Designing a minibinder against a YdgH/BhsA/McbA-like domain-containing protein

A lone arginine marks the binding site on this YdgH/BhsA/McbA-like domain-containing protein. It sits on a strand, with a helix and several loops nearby, and the binder facing it is a helical protein of 93 residues. All structures and effects described here come from prediction, and real binding may differ.

Target sequence: MKNVKTLIAAIALSTLSFGSFAAQEVTSAPAGQERIGVVSATTNSSNLSDLQDQLAAKADAANASSYRIISAGGNDTLSGNAELYK

Starting binder: DDYYLTISEALDAAQSDKNIDVVLEFIQRLQEYADNTANILLFTKSVLEDGLYSKEILQALIVALSEFQVKNENIRETAEELKKKAEVALKKL

In silico complex, binder last:
């Protein structure tokens, strides 16, 4: 594992999420998918994964296939919004 | 006159070498405002995950992450982990 630094970095950033979400977080607007809305979340914590999980849950509730975080803010409590696609 | 990008706009700009100056200004503005901690961390994570970076972008991110003054331990730990990953990525370039 030590000789696959890029793989380890990807695991540390993306694969340690244990949430059961169907919607996939993306960094670019997906080709062939339509924008279907925007969702927002606010945490009562400074945990970045908590914000991402809340946005994913809202994307799932909206039946999105994927979502992209548009913006975020805060330090001790976090808020953010994400664009949804299907 | 106000150059205020969202994360998604900055990620779109990062897709092209023509927009490096826009991305660098976005990173610099995030450093100037204490309430932008989540923005810089999420942007850094996304850039590293998808390989959307140049030497200049990685250097700017490392500086921004090194200058965090936030006392929240979760935020500082995340920033340090992302900084280390950016440093590794920079050395590969």
């Amino acid at each position: 594992m030590k000789n696959v630094k890029t793989l380890i970095a990807a695991i540390a950033l993306s694969t340690l999420s244990f949430g059961s979400f169907a919607a996939q977080e993306v960094t670019s607007a997906p080709a062939g998918q339509e924008r279907i809305g925007v969702v927002s979340a606010t945490t009562n914590s400074s945990n970045l994964s908590d914000l991402q999980d809340q946005l994913a849950a809202k994307a799932d509730a909206a039946n999105a296939s994927s979502y992209r975080i548009i913006s975020a803010g805060g330090n001790d409590t976090l808020s953010g919004n994400a664009e949804l696609y299907k | 006159d106000d150059y205020y990008l969202t994360i998604s706009e900055a990620l779109d700009a990062a897709q092209s070498d023509k927009n490096i100056d826009v991305v660098l200004e976005f990173i610099q503005r995030l450093q100037e405002y204490a309430d932008n901690t989540a923005n810089i961390l999420l942007f850094t994570k996304s850039v590293l995950e998808d390989g959307l970076y140049s030497k200049e972008i990685l250097q700017a991110l490392i500086v921004a992450l090194s200058e965090f003054q936030v006392k929240n331990e979760n935020i500082r730990e995340t920033a340090e982990e992302l900084k280390k990953k950016a440093e590794v990525a920079l050395k590969k370039l």

Each variant is made from the reference, the best design so far, and compared with it. Residues belong to the binder unless they are called the target's.

1. How would you rate S46T, D50Y and K92W together for predicted affinity: positive, negative or null? Strongly positive, most likely, and all three enter the reference. In helix 3, Y50 gives up the aspartate's hydrogen bond to target T27 but still lies against it, while T46 grazes that residue as serine did. Position 92 stays clear of the target. Elsewhere, Q15 gains a hydrogen bond to the backbone of target T27, and K45 gains one to target S49. An aromatic ring may suit this patch better than an acid, but no replacement can be credited alone.

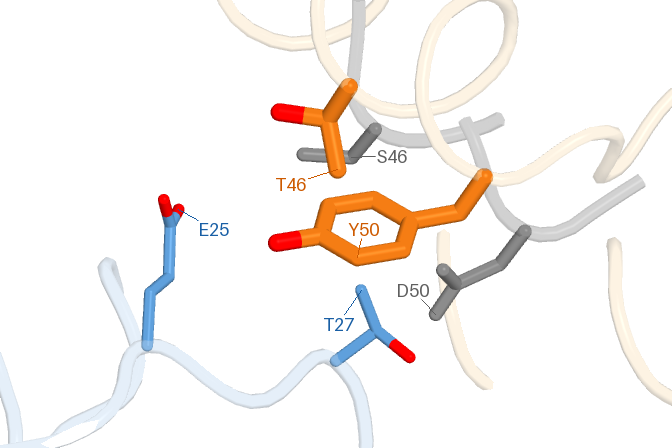
D50Y and S46T near target E25 and T27, with old side chains in gray, new ones in orange and target residues in blue. The close-ups each come from a single predicted structure, whose polar contacts are dashed; some don't hold up in repeat predictions, and the text doesn't count them.

2. Is predicted binding increased, decreased or unchanged by T46D? Decreased, and sharply. T46 only brushes target T27, yet with aspartate there the binder cannot be placed reliably on the target. So small a contact hardly explains the loss, and the added negative charge is a plausible cause.

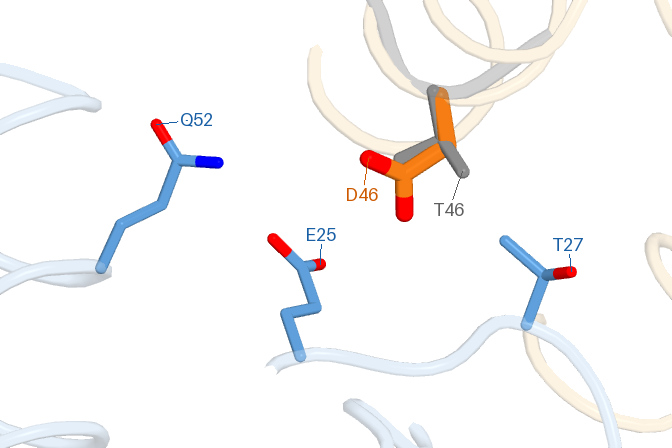
T46D laid onto the earlier design's pose, near target E25, T27 and Q52.

3. What is your best estimate for D12Y with L41M: do they strengthen, weaken or preserve binding? They weaken it greatly, by this estimate, leaving no dependable model of the complex. In the reference, D12 in helix 1 forms a salt bridge with target R68, and L41 in helix 3 rests against target L48. Tyrosine cannot supply that charge pairing, though the more flexible methionine may share the blame.

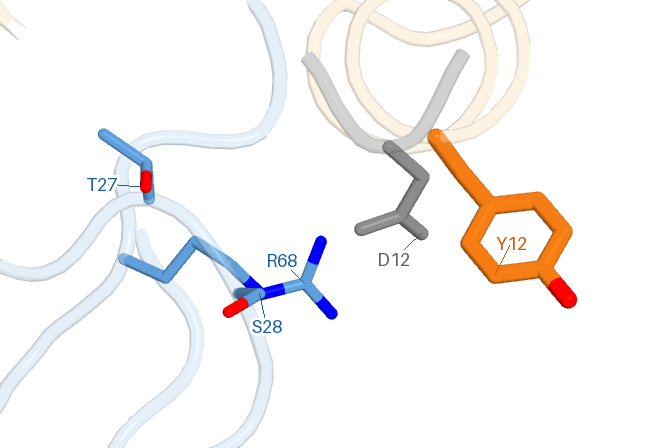
D12Y with target T27, S28 and R68.

4. Do T6N and E49A make the binder stick better to the target? Yes, predicted binding improves, and both are carried forward. N6, in the loop before helix 1, lies against target I70 as threonine did. A49 in helix 3 makes no lasting contact, but it removes an acid that sat close to target E25. Y50 now hydrogen-bonds to that glutamate, and D35 gains a backbone hydrogen bond with target G74. Relief of charge repulsion is a reasonable explanation, although neither replacement is tested alone.

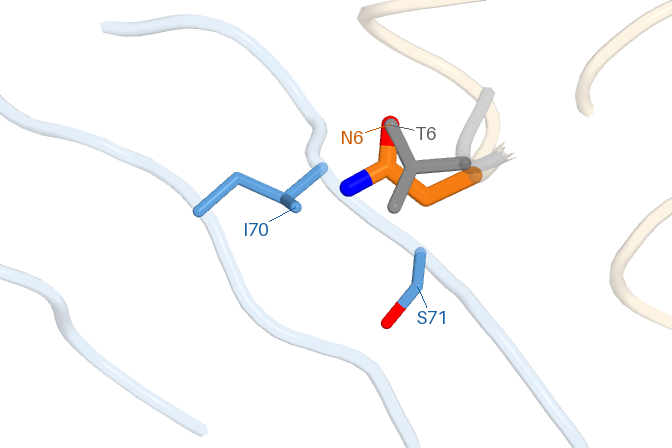
T6N beside target I70 and S71.

5. True or false: with Q15L and D35L, the binder holds the target less well than the reference does? True, binding is predicted to be far weaker, and the binder's position becomes uncertain. Q15 in helix 1 hydrogen-bonds to target S28 and the backbone of target T27, which a leucine side chain cannot do. Loop residue D35 bonds to target G74 through its backbone, so any harm there may come from altered loop shape.

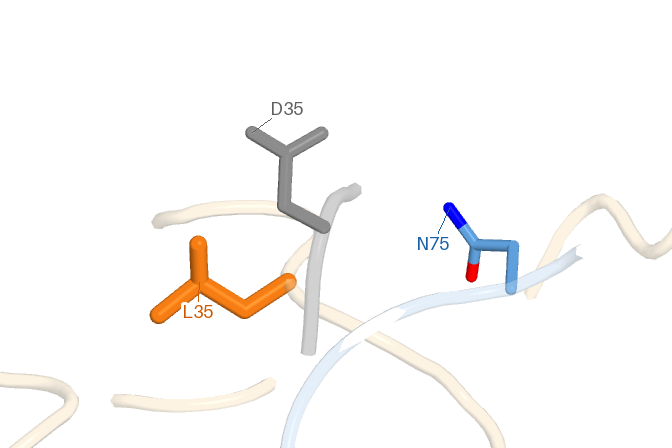
D35L laid onto the earlier design's pose, beside target N75.

6. Would you rate S8W, N39V and Y50Q together as positive, negative or null for affinity? Strongly negative, most likely, as no trustworthy complex is predicted. S8 sits against target R68 and shares a backbone hydrogen bond with target I70, where tryptophan may be too bulky. Valine lacks the amide with which N39 can bond to the backbone of target A72, and glutamine removes the ring beside target T27. Any of these could be responsible.

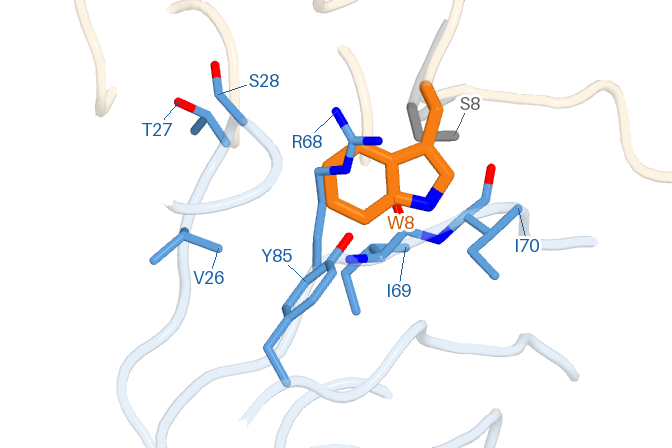
S8W laid onto the earlier design's pose, near target R68, I69 and I70.

7. How would you classify binding with D35H and I75R: increased, decreased or unchanged? Greatly decreased, in the prediction, with no settled placement for the binder. I75 in helix 5 leans on target S46, and arginine puts a long, charged chain into that contact. Histidine may also disturb the backbone bond from position 35 to target G74. The two effects cannot be separated.

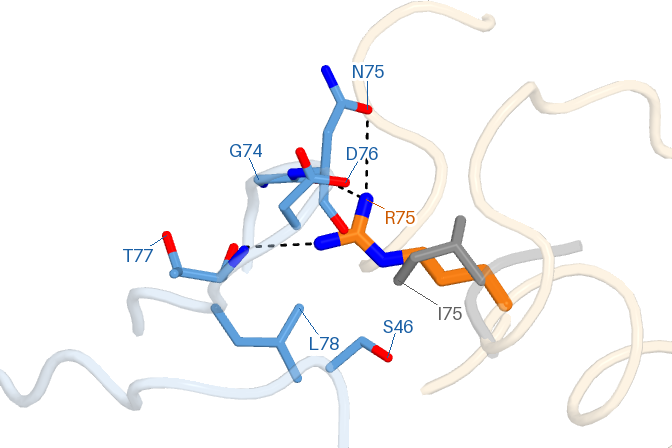
I75R among target S46, G74, N75 and D76.

8. By your best estimate, do I7Q and L11Q strengthen, weaken or preserve binding? They weaken it severely, by this estimate, and the predicted arrangement is unreliable. I7 shares a backbone hydrogen bond with target I70 and rests on target S71, while L11 just reaches target T27. Making both residues polar may cost helix 1 the nonpolar surface that seats it against the target or the rest of the binder.

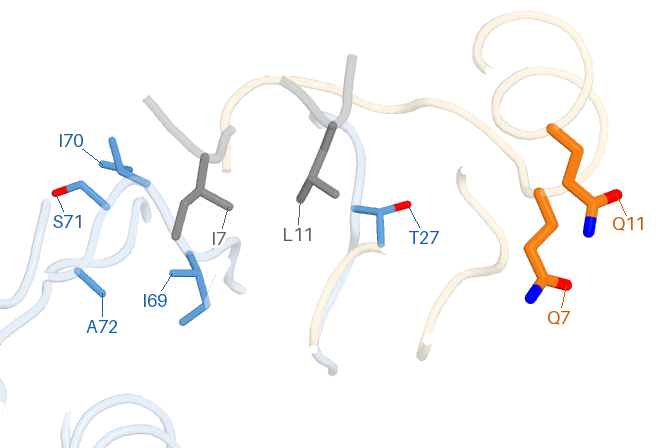
I7Q and L11Q laid onto the earlier design's pose, near target T27, I70 and S71.

9. Does the binder hold on better with A38M, L42I and T46L? No, predicted binding is much worse, and no clear binding position emerges. All three lie along helix 3. A38 fits against target A72 and G73, L42 nestles among target L48, Q52 and I69, and T46 skims target E25 and T27. The replacements remain or become nonpolar, so extra bulk or altered branching may be spoiling a close fit.

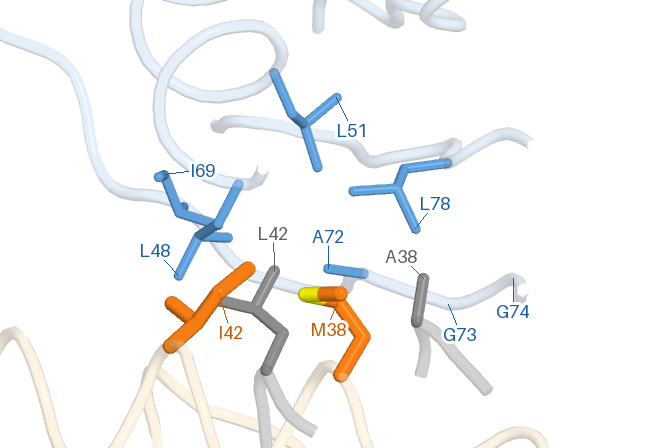
A38M and L42I near target L48, I69, A72 and G73.

10. True or false: A38E with L52S binds less well than the reference? True, and by a wide predicted margin, with the complex left in doubt. Glutamate brings bulk and charge to the spot where A38 meets target A72 and G73 and bonds to the backbone of target G74. Serine shortens loop residue L52, which covers target T27. Crowding at position 38 would fit the previous variant too, but neither variant isolates it.

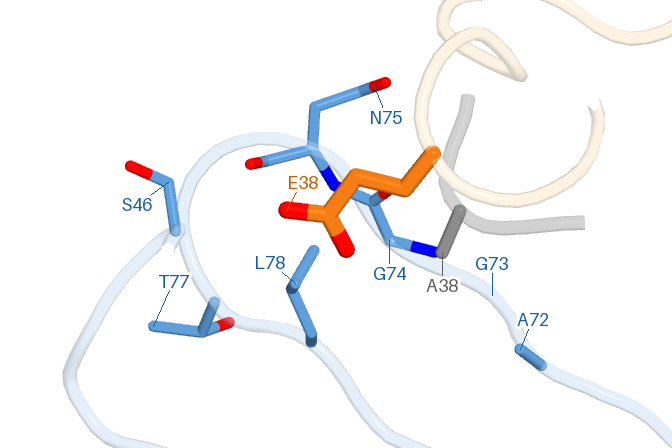
A38E laid onto the earlier design's pose, near target A72, G73 and G74.

11. Is I7F positive, negative or null for affinity? Negative, most likely. The ring lies against target I69 and I70, but isoleucine's backbone hydrogen bond with target I70 and its contact with target S71 are gone. S8 gains contact with target I70 while leaving target R68, and N6 loses touch with target I70. The larger side chain seems to displace the backbone from the target strand, so nonpolar character alone is not enough.

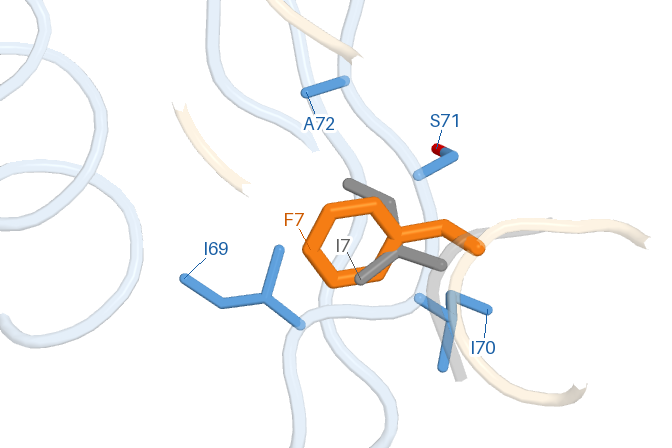
I7F beside target I69, I70, S71 and A72.

12. With L11K and L52K, is binding increased, decreased or unchanged? The prediction is a large decrease, with no convincing bound arrangement. Both leucines border target T27, L11 lightly and L52 more fully. Lysines put positive charge into this nonpolar cover, and K11 could also be repelled by nearby target R68. Which matters more is unresolved.

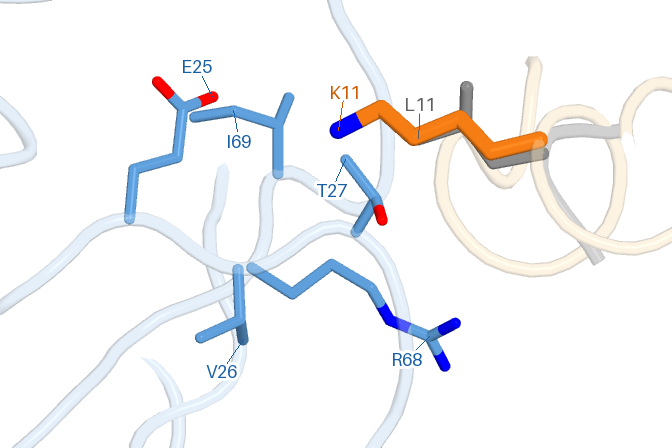
L11K laid onto the earlier design's pose, near target E25, T27 and R68.

13. Would you estimate that K45R strengthens, weakens or preserves binding? It weakens it greatly, by this estimate. K45 in helix 3 hydrogen-bonds to target S49 and Q52 and lies along the latter. Arginine keeps a bond to target Q52 and forms a salt bridge with target E25, but gives up target S49. Hydrogen bonds from Q15 to target S28 and from D35 to target G74 also disappear. The new charge pair apparently comes at the expense of the wider fit.

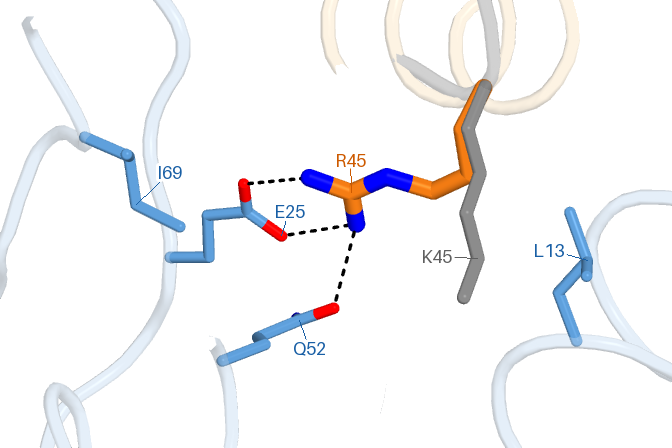
K45R with the old binder laid onto the new pose, near target E25, Q52 and I69.

14. Do N74L and I75Q give the binder a better grip? No, the predicted grip is far worse. In the reference, both helix 5 residues touch target S46, and N74 hydrogen-bonds to it. L74 instead meets target N47, while Q75 lies against target N75 and bonds to the backbone of target G74. Further away, S8 loses its backbone bond with target I70. The new contacts seem a poor trade for those around target S46.

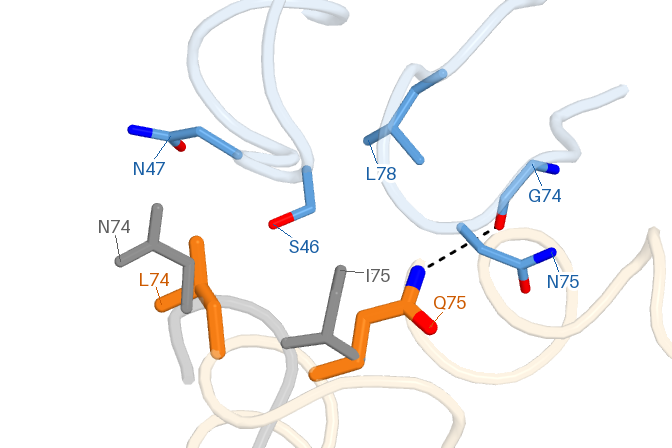
N74L and I75Q near target S46, N47, G74 and N75.

15. True or false: with S8G, the binder no longer binds as well as the reference? False; it is predicted to bind better, and G8 joins the reference. Serine's contact with target R68 and backbone bond with target I70 give way to a hydrogen bond from the glycine backbone to target R68. L11 now rests on that arginine, Y4 reaches target G73, and N39 gains a backbone bond with target A72, although the Q15 bond to target S28 and the D35 bond to target G74 are lost. Removing the side chain may let helix 1 settle around the arginine, consistent with the poor result for the variant containing S8W.

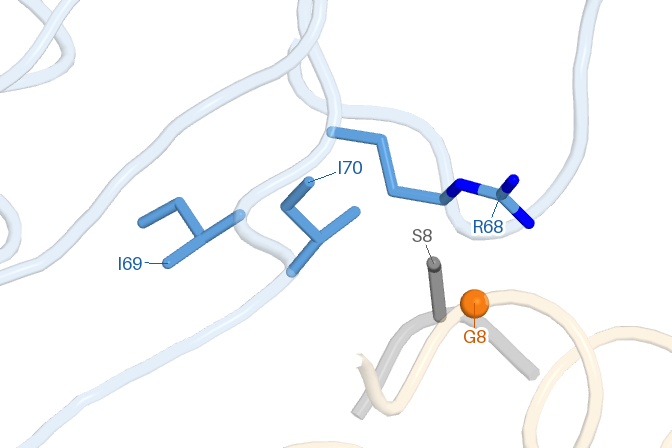
S8G beside target R68, I69 and I70.

16. What rating do L5K, A38F and K45M earn for affinity: positive, negative or null? Strongly negative, most likely, with no credible placement of the binder. Loop residue L5 has only slight contact with target I70 and S71. Phenylalanine adds a large ring where A38 meets target A72 and G73, and methionine cannot reproduce the K45 hydrogen bonds to target S49 and Q52. The latter two are plausible causes, though neither is isolated.

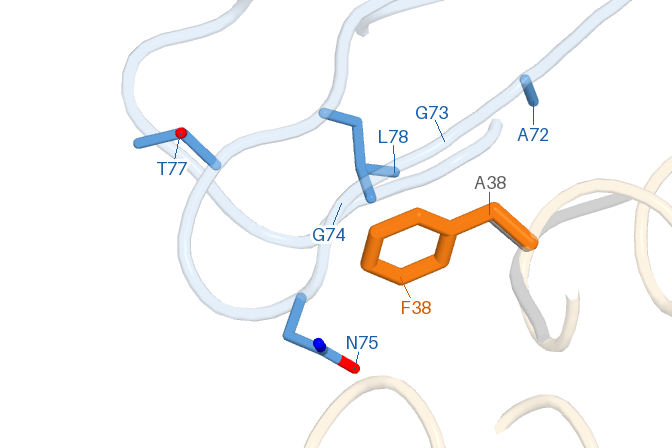
A38F laid onto the earlier design's pose, near target A72, G73 and G74.

17. Do D1S and Y4H leave binding increased, decreased or unchanged? Increased, according to the prediction, and both are kept. Position 1 has no persistent contact with the target before or after, and H4 gives up the tyrosine's contact with target G73. The contacts do not explain this gain in the binder's N-terminal loop.

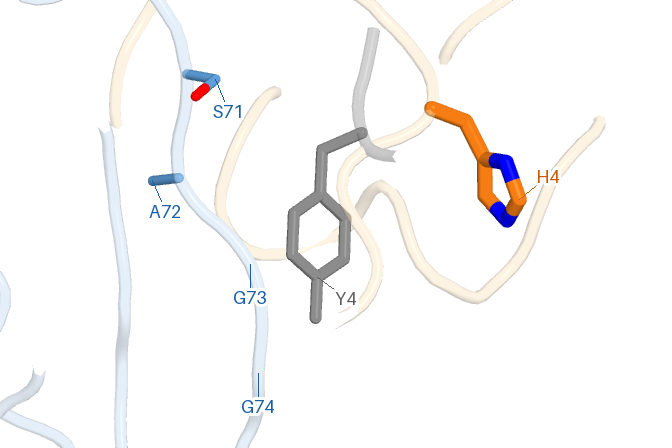
Y4H near target S71, A72, G73 and G74.

18. What would you estimate for N39A with Y50E: stronger, weaker or preserved binding? Weaker, by this estimate. A39 loses asparagine's hydrogen bonds to the backbone of target A72 and only grazes that residue. E50 still touches target T27 but loses tyrosine's bond and contact with target E25, and it brings another acid to that neighborhood. L11 also moves from target R68 to target T27. Either replacement could account for the decline.

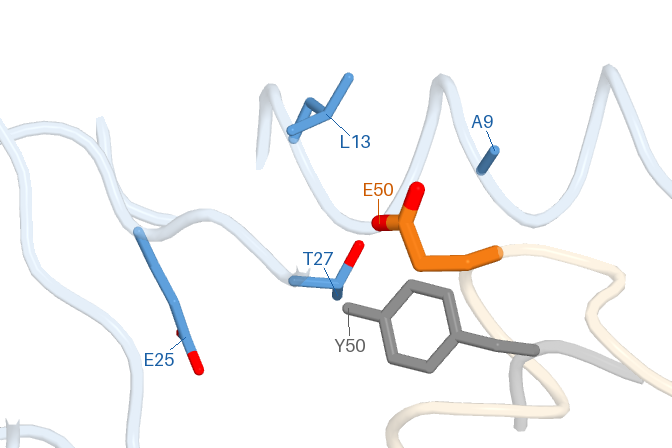
Y50E near target E25 and T27.

19. Does T46D, made in the present reference, help the binder stick? No, predicted binding is again much worse. Threonine lightly touches target T27, whereas aspartate sits close to the like-charged target E25, and the binder shifts. Some contacts form, including a hydrogen bond from T37 to target N75, but L11 leaves target R68, L42 leaves target I69, and N39 loses its backbone bond with target A72. Charge repulsion is a likely cause and would also explain variant 2.

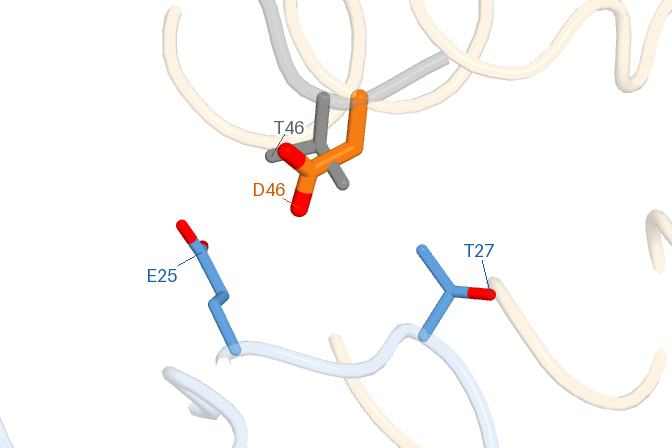
T46D beside target E25 and T27.

The best design overall is variant 17, which carries D1S, Y4H, T6N, S8G, S46T, E49A, D50Y and K92W. It is predicted to bind far better than the starting design, and its interface is modelled with confidence.

Final binder: SDYHLNIGEALDAAQSDKNIDVVLEFIQRLQEYADNTANILLFTKTVLAYGLYSKEILQALIVALSEFQVKNENIRETAEELKKKAEVALKWL

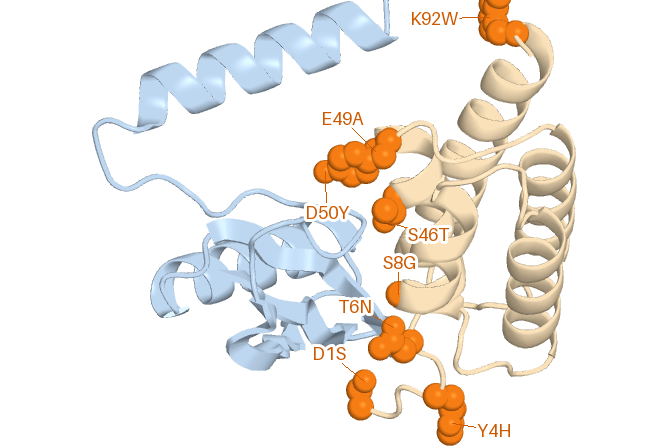
The whole final complex, with the target in pale blue, the binder in pale orange and side chains that differ from the start as orange spheres.

The predictions favor a close fit along the target strand from R68 to G73. On the binder, that means isoleucine at 7 with its backbone bonded to target I70, glycine at 8, and leucine at 11 and aspartate at 12 meeting target R68. Helix 3 contributes a small alanine at 38, an asparagine at 39 that bonds to the backbone of target A72, and a leucine at 42 against the strand.

Around the strand, the favored design uses lysine at 45 for target S49 and Q52, and N72, N74 and I75 around target S46. Near target E25 and T27 it uses uncharged side chains: glutamine at 15, threonine at 46, alanine at 49, tyrosine at 50 and leucine at 52.

The predictions argue against acids near target E25, most clearly at 46, and against phenylalanine at 7 or arginine at 45. They also disfavor bulk at 8 or 38 and polar replacements at 11 or 52, though that evidence comes from combined replacements and is less certain.